# Sequence changes in a minibinder for RimI

The target is the N-alpha-acetyltransferase RimI from Actinomycetota.

Target sequence: MTADTEPVTIGALTRADAQRCAELEAQLFVGDDPWPPAAFNRELASPHNHYVGARSGGTLVGYAGISRLGRTPPFEYEVHTIGVDPAYQGRGIGRRLLRELLDFARGGVVYLEVRTDNDAALALYRSVGFQRVGLRRRYYRVSGADAYTMRRDSGDPS

Starting binder sequence: MDEDEFARELQHPASRFPNVDPFDDEAGEPFLRRFLEAVAESEEQAERIREIYREVVERFREEGRDPTLDEVMEEVYRRYFGDELEWLPRGR

Folding the sequences together gives this model.
């Protein structure tokens, strides 16, 4: 069986995944402050965060994470990162990961930042209800690239 | 004041105020109030940070700079802690 025929499953990230996530970050986000393993470990330790991974067979091929903000309702949320192995892009994995984060954030407003020229990510975020609400100049420290801030209004999932 | 908490708060609450112009005092004050409520351990600490913030903004204005709020707060961090801010990993 090739990787193309294996089902992709989504489940929780654990600290065992941190190194592989960082390798994907470095591949995907050159110059845009890719996360090291320690950042993933720190995120995974917080009870207010929700991190998931996509696997094909035993291989992690995607990851995503969201943070709940505030101590009491109404909560706001922030998508911190989402990435899919380039060999597995174009198969809807990013949308499945994003849906898991939005389900965790049910009923709350969700924010994210995304590089202004990342057309694929922008299209994905718009397709699930994010709208551009701002521009953060020189958001990425090394590349100096700008980011859009996007917002998804709270919805009552029926 | 915990240095790591200061840095983390800059990352998360800044997402809620994406278009703050640091040269617009009316736009900056709601950000600064909420920021200091989250990180300051006393009114004395909060006032010191406000003073540094105002000095940094005035310095940038005098220099003819066009800073972002992030850039202003990086300088505030450096002046208060004496360290360079290593940003926590930022969102995508």
């Amino acid at each position: 069986m090739t990787a193309d025929t294996e089902p992709v499953t989504i489940g929780a990230l654990t600290r065992a995944d941190a190194q592989r996530c960082a390798e994907l970050e470095a591949q995907l986000f050159v110059g845009d402050d890719p996360w090291p393993p320690a950042a993933f470990n720190r995120e995974l330790a917080s009870p207010h965060n929700h991190y998931v991974g996509a696997r094909s067979g035993g291989t992690l091929v995607g990851y995503a994470g969201i943070s709940r903000l505030g101590r009491t309702p109404p909560f706001e949320y922030e998508v911190h990162t989402i990435g899919v192995d380039p060999a597995y892009q174009g198969r809807g994995i990013g949308r499945r990961l994003l849906r898991e984060l939005l389900d965790f954030a049910r009923g709350g407003v969700v924010y994210l930042e995304v590089r202004t020229d990342n057309d694929a990510a922008l299209a994905l975020y718009r397709s699930v209800g994010f709208q551009r609400v701002g521009l953060r100049r020189r958001y990425y420290r090394v590349s100096g690239a700008d980011a859009y801030t996007m917002r998804r209004d709270s919805g009552d999932p029926s | 004041m915990d240095e790591d908490e200061f840095a983390r708060e800059l990352q998360h609450p800044a997402s809620r105020f994406p278009n703050v112009d640091p040269f617009d005092d009316e736009a900056g004050e709601p950000f600064l109030r909420r920021f200091l409520e989250a990180v300051a351990e006393s009114e004395e600490q909060a006032e010191r940070i406000r003073e540094i913030y105002r000095e940094v903004v005035e310095r940038f204005r005098e220099e003819g700079r066009d800073p972002t709020l992030d850039e202003v707060m990086e300088e505030v961090y450096r002046r208060y802690f004496g360290d360079e801010l290593e940003w926590l990993p930022r969102g995508r």

All structures and binding outcomes described here come from computation, and none has been measured.

## Step 1: E71→A + W87→Q

In the starting binder, E71 in helix 4 forms a salt bridge with target R138, and W87 in the C-terminal loop rests against target R141.

The variant underperforms the starting sequence in silico by a wide margin. It cannot be placed reliably on the target, so its contacts are unknown. Losing a charge pair and a broad aromatic surface together is a plausible cause.

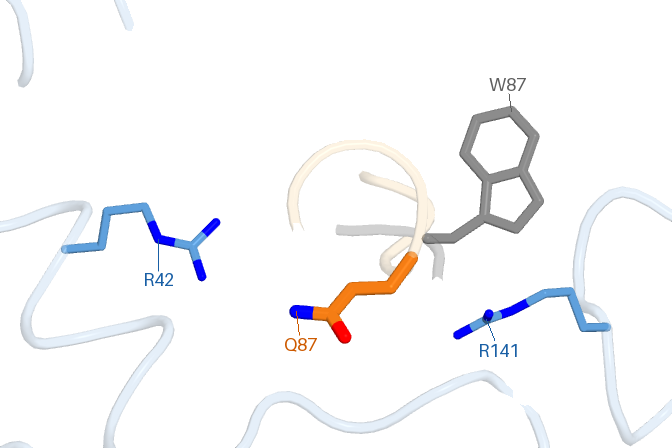
W87→Q beside target R42 and R141, with the old side chain in gray, the new one in orange and target residues in blue. Here and below, any dashes link polar atoms that lie close in one sampled model; the text follows the consensus of the predictions, so the two can differ.

## Step 2: E9→Y + R33→E

Neither E9 in binder helix 1 nor R33 in helix 2 keeps a lasting contact with the target.

This pair outperforms the starting sequence in silico and becomes the parent sequence, on which further substitutions are made. Y9 donates a hydrogen bond to the backbone of target G70, while E33 stays out of the interface. Tyrosine's reach and hydroxyl may suit this target loop, though its effect is not isolated.

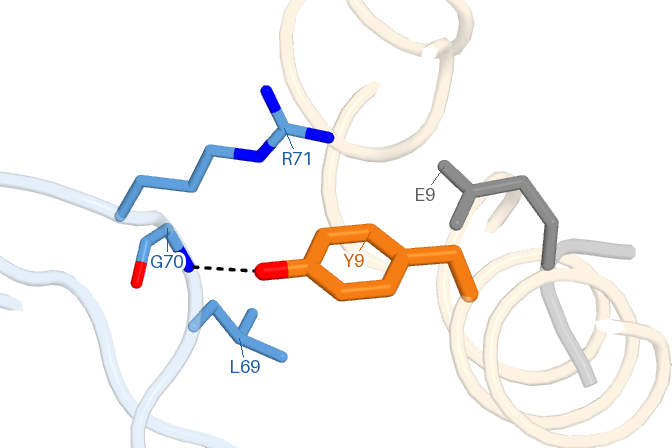
E9→Y with target L69, G70 and R71.

## Step 3: R54→E + W87→Y + P89→F

Binder R54, in helix 3, has no target partner. W87 lies against target Y139 and R141 and hydrogen-bonds to the Y139 backbone. P89 touches target D33, Y139 and Y140, with a backbone hydrogen bond to W35.

In silico, the variant underperforms the parent sequence. Y87 moves to target P36 and A39, and neither E54 nor F89 holds a contact. Proline restricts the backbone, so removing it may unsettle the loop.

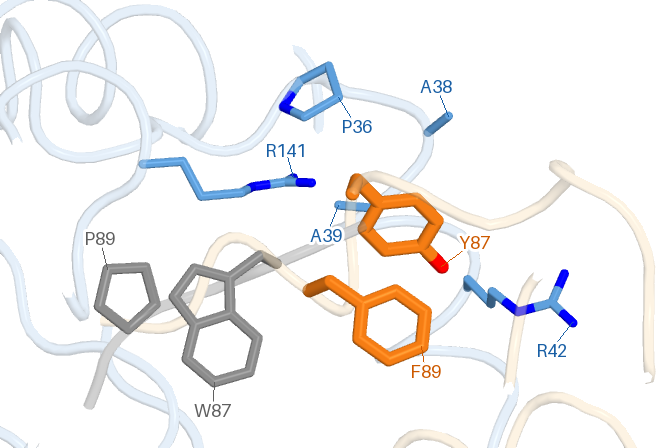
P89→F + W87→Y near target P36, A39, R42 and R141, with the old binder overlaid on the new pose.

## Step 4: Q11→Y + R79→E + W87→Y

Q11 in binder helix 1 grazes target E78 and R136, and R79 in helix 4 has no partner. W87 again starts against target Y139 and R141.

The combination outperforms the parent sequence in silico and replaces it. Y87 settles against target W35, A39 and R42 and hydrogen-bonds to E43, a patch suited to a ring with a polar tip. The Y11 backbone bonds to target R136, and E79 remains unpaired. Because W87→Y also appears in step 3, the different outcomes point to its companion substitutions.

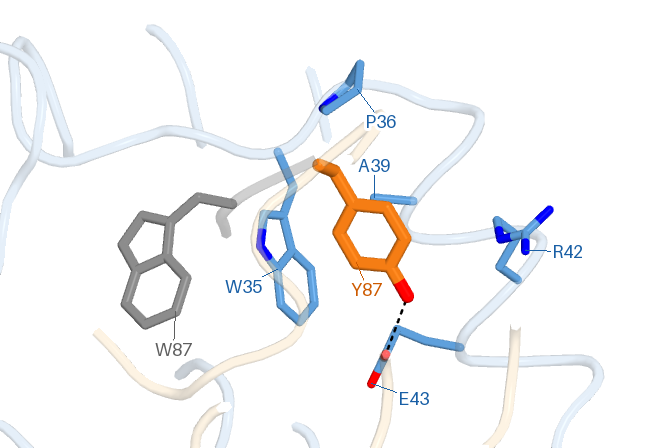
W87→Y with target W35, A39, R42 and E43, the old binder superimposed on the new pose.

## Step 5: A38→E + P89→F

The backbone of A38 in binder helix 2 hydrogen-bonds to target R71. P89 now only brushes target H80.

The result underperforms in silico. E38 keeps the backbone bond and adds contacts with target G70 and R71, while F89 meets target E43 and H80. However, binder Y87 loses its bond to target E43, suggesting that the new ring disturbs its neighbors.

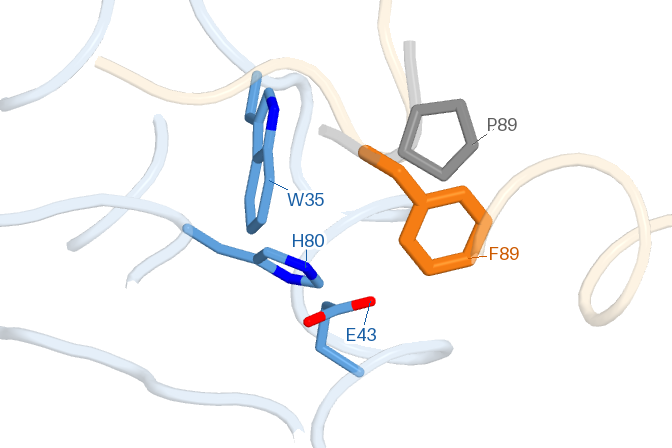
P89→F among target W35, E43 and H80.

## Step 6: L10→F + P89→F

L10 in binder helix 1 does not engage the target, and P89 has its light contact with target H80.

Here the variant underperforms heavily in silico. F10 finds no partner, and F89 merely skims target Y139. Binder R8 lets go of target H48 and the R68 backbone, so the extra bulk may displace helix 1.

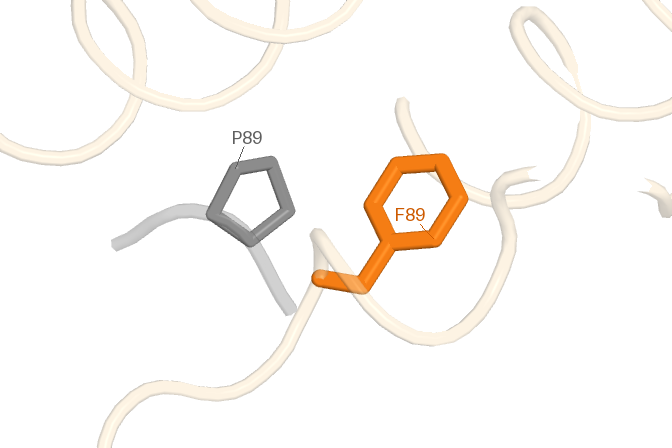
P89→F with the old binder overlaid on the new pose and no target residue near enough to draw.

## Step 7: Y53→F + P89→F

Y53 in binder helix 3 makes no regular target contact, while P89 sits at the edge of target H80.

This pair underperforms the parent sequence in silico. F53 makes no contact, and F89 only grazes target W35, E43 and Y139. Binder Y87 loses its hold on target W35 and E43. Every variant carrying P89→F so far has fallen behind, which suggests the loop needs proline's shape more than added surface.

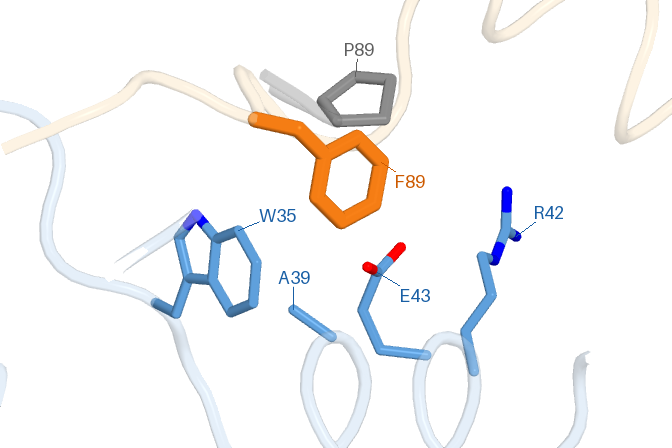
P89→F near target W35, A39, R42 and E43.

## Step 8: P30→F + Y53→F

P30 in binder helix 2, like Y53, lacks a target partner.

The variant outperforms the parent sequence in silico and is carried forward. Neither phenylalanine engages the target, so their contacts do not explain the gain, though binder R16 newly meets target Y111. An effect on the binder's own fold is possible. Y53→F is tolerated here, which strengthens the case against P89→F in step 7.

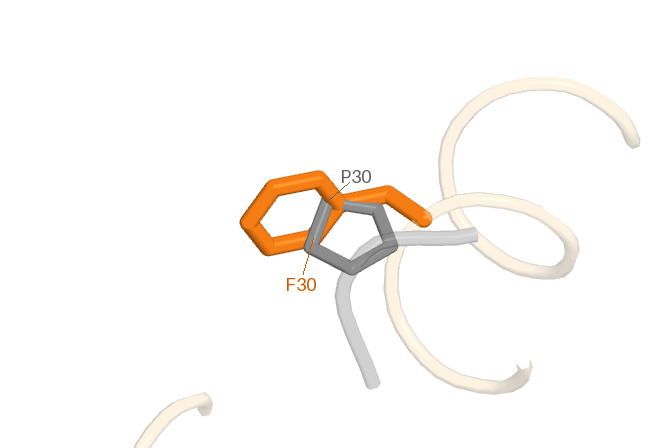
P30→F, with no target residue close enough to show.

## Step 9: R90→Q + G91→V

In the binder's tail, R90 forms a salt bridge with target D33, lies against Y139 and bonds to its backbone, and sits near the like-charged R141. The G91 backbone also bonds to target Y139.

The variant underperforms sharply in silico. Q90 still touches target Y139 but loses the salt bridge. V91 presses against target V79, H80, L112 and E113 and takes a backbone bond to H80, while binder R92 loses its bonds to target H80, T81 and Y140. The branched side chain may push the terminal arginine out of position.

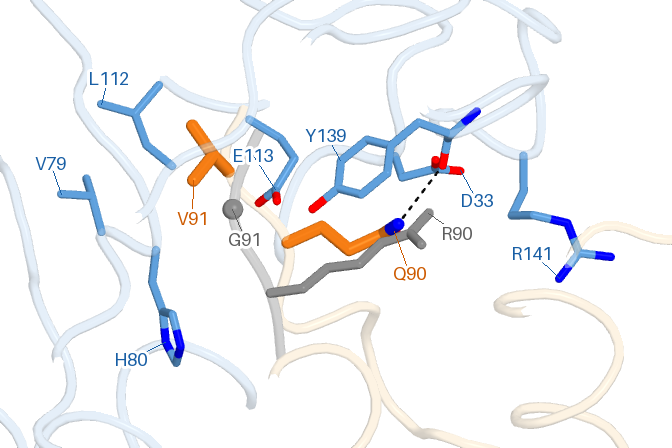
G91→V + R90→Q with target D33, V79, H80, L112, E113, Y139 and R141.

## Step 10: D4→A + G91→A

D4 in binder helix 1 forms a salt bridge with target R42, and G91 has its backbone bond to target Y139.

In silico, this pair underperforms by a large margin. A4 has no partner, and the bridge from binder E86 to target R42 also disappears. A91 keeps the backbone bond and touches target H80. Both replacements of G91 accompany large losses, hinting that its small size or flexibility matters, although the lost salt bridges could equally explain this result.

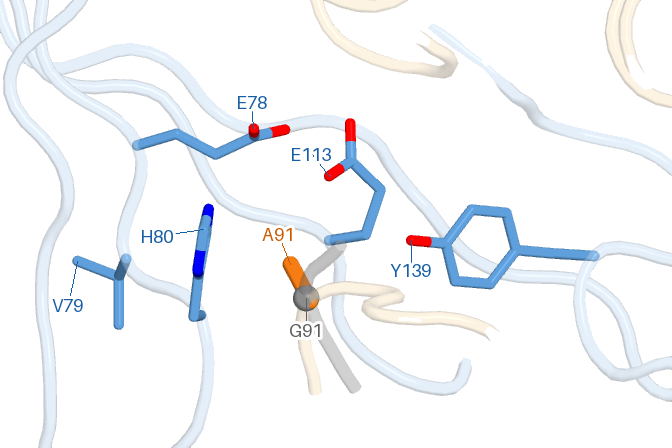
G91→A beside target E78, V79, H80, E113 and Y139.

## Step 11: P13→V + N19→E

P13 in binder helix 1 has no target partner. N19, in the following loop, lightly touches target V133, G134 and L135.

These substitutions outperform the parent sequence in silico and are both retained. E19 lies along target G134 and L135 and hydrogen-bonds to the L135 backbone, and binder P18 gains contact with target T149. The longer glutamate may reach the strand's edge more easily. V13 makes no contact, but replacing proline could also steady the helix.

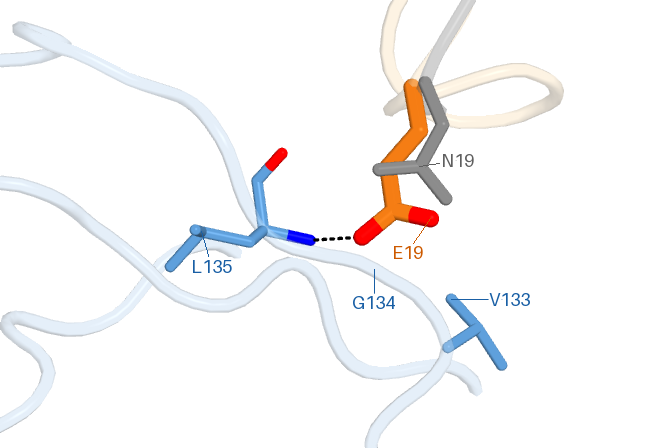
N19→E along target V133, G134 and L135.

## Step 12: E5→K + H12→R

In binder helix 1, E5 brushes target H48. H12 nestles against target L69, E76 and Y111 and hydrogen-bonds to E76 and E78.

The variant markedly underperforms in silico. R12 keeps target L69 and forms a salt bridge with E78, but gives up E76 and Y111. K5 is unpaired, and binder R8 loses target H48, S67 and R68. Compact histidine probably fits here better than arginine, despite the acidic surroundings, and K5 may also repel binder R8.

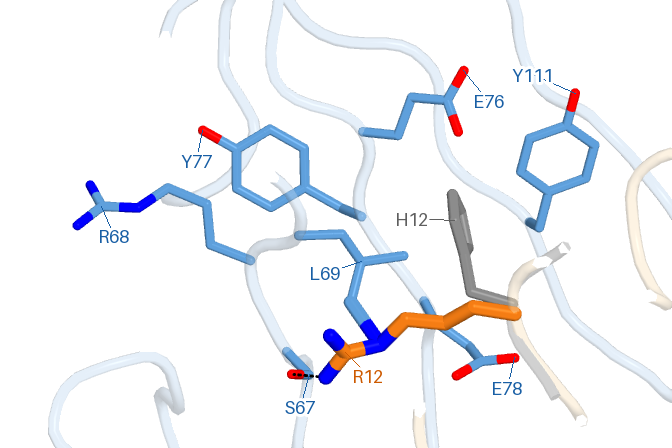
H12→R with target L69, E76, E78 and Y111.

## Step 13: P67→Y + L88→K

P67, in the binder loop before helix 4, skims target R137 and R138. L88 rests on target D33 and R141, with a backbone bond to W35.

The variant roughly matches the parent sequence in silico and is not adopted. Y67 remains peripheral. K88 keeps the bond to target W35 and engages Y139, but brings positive charge near R141, while binder R90 loses a bond to the target Y139 backbone. Gains and losses appear to cancel.

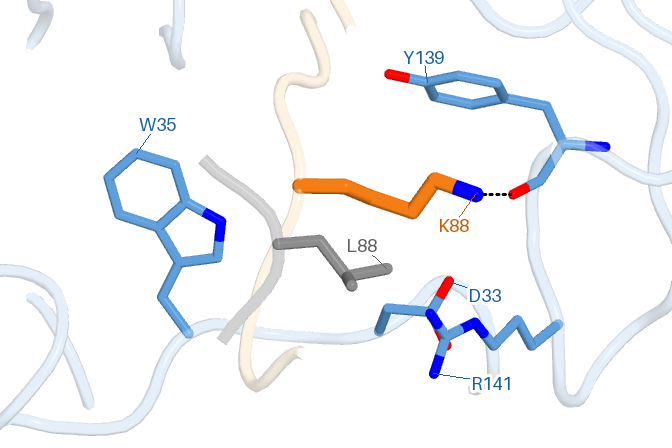
L88→K near target D33, W35, Y139 and R141.

## Step 14: P18→A + Y87→E

Binder P18 lies against target G134 and T149. Y87 covers target W35, A39, R42 and E43 and hydrogen-bonds to E43.

This pair underperforms severely in silico. A18 shifts to target R136. E87 touches target P36 and forms a salt bridge with R42, but leaves W35, A39 and E43, and binder E86 loses its own bridge to R42. Exchanging one charge pair for another probably cannot make up for the missing ring.

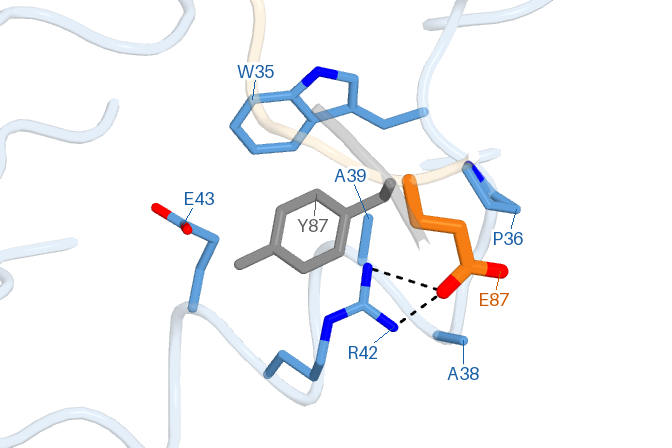
Y87→E with target W35, P36, A39, R42 and E43.

## Step 15: Y87→F + R92→K

Binder Y87 occupies the patch between target W35 and E43. The terminal R92 forms a salt bridge with target E25, touches F29, D33, W35 and Y140, and hydrogen-bonds to H80, T81 and Y140.

The variant underperforms in silico. F87, with no hydroxyl for target E43, only brushes R42. K92 keeps target E25, F29, D33 and H80 but loses W35, T81 and Y140. Ring and charge alone seem insufficient, with tyrosine's hydroxyl and arginine's flat guanidinium both possible contributors.

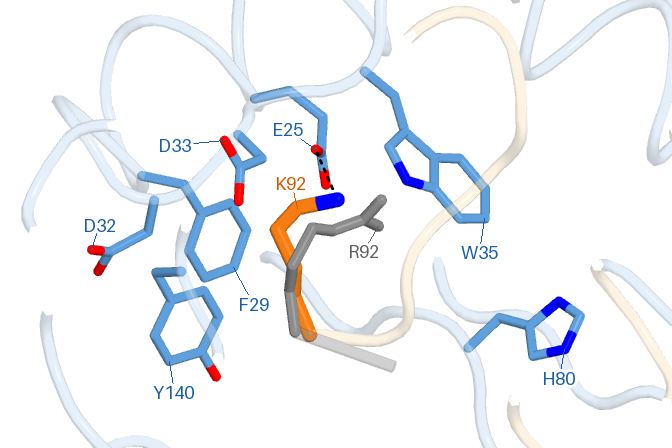
R92→K among target E25, F29, D33, W35, H80 and Y140.

## Step 16: E86→D + R90→W

Binder E86 forms a salt bridge with target R42. R90 pairs with target D33 and holds Y139, close to the positive R136 and R141.

In silico, the variant underperforms by a wide margin. D86 keeps its salt bridge. W90 turns to target W35, E78 and H80, giving up D33, and binder Y87 loses target W35, A39 and R42. As in step 9, losing R90 accompanies a large decline, suggesting that its pairing with D33 outweighs the nearby repulsion.

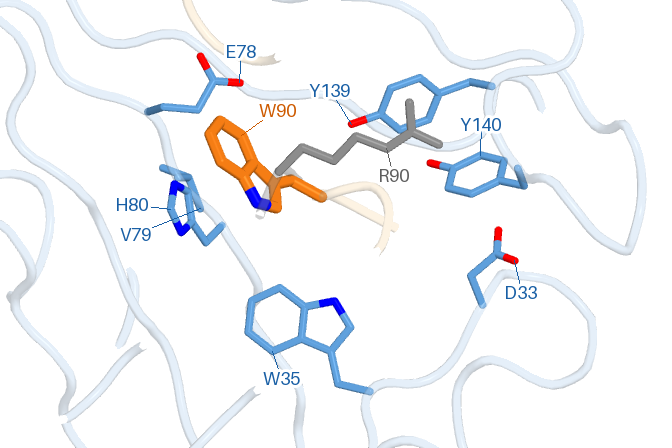
R90→W with target D33, W35, E78, H80 and Y139.

## What RimI asks of a binder

The best design comes from step 11. It has a confidently predicted interface and far outperforms the starting binder in silico, carrying E9→Y + Q11→Y + P13→V + N19→E + P30→F + R33→E + Y53→F + R79→E + W87→Y.

Final binder sequence: MDEDEFARYLYHVASRFPEVDPFDDEAGEFFLERFLEAVAESEEQAERIREIFREVVERFREEGRDPTLDEVMEEVYREYFGDELEYLPRGR

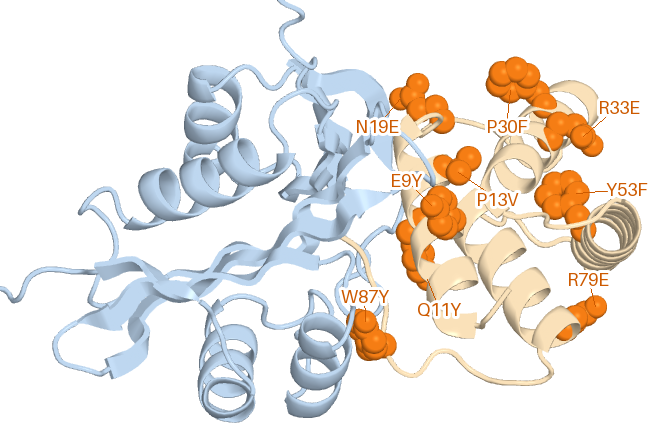
The final complex, with the target in pale blue, the binder in pale orange and side chains that differ from the start as orange spheres.

Because substitutions were always made in groups, preferences at single positions are inferences. In the binder's tail, the predictions favor tyrosine at 87 for the patch formed by target W35, A39, R42 and E43, proline at 89 and glycine at 91 for loop shape, and arginines at 90 and 92 for target D33 and E25 and the aromatic residues around them.

At the binder's other end, they favor tyrosine at 9 beside target L69 and G70, compact histidine at 12 for target E76 and E78, and proline at 18 and glutamate at 19 along target G134 and L135. Binder R8, S15 and R16 add polar contacts but were never varied. Acidic side chains meet the target's arginines, with binder D4 and E86 at R42, and D66, D70, E71 and E74 at R137, R136, R138 and R141, respectively.

The predictions disfavor added bulk at binder positions 89 to 91, loss of tyrosine at 87, removal of established salt bridges, and new contacts gained by dislodging well-placed neighbors.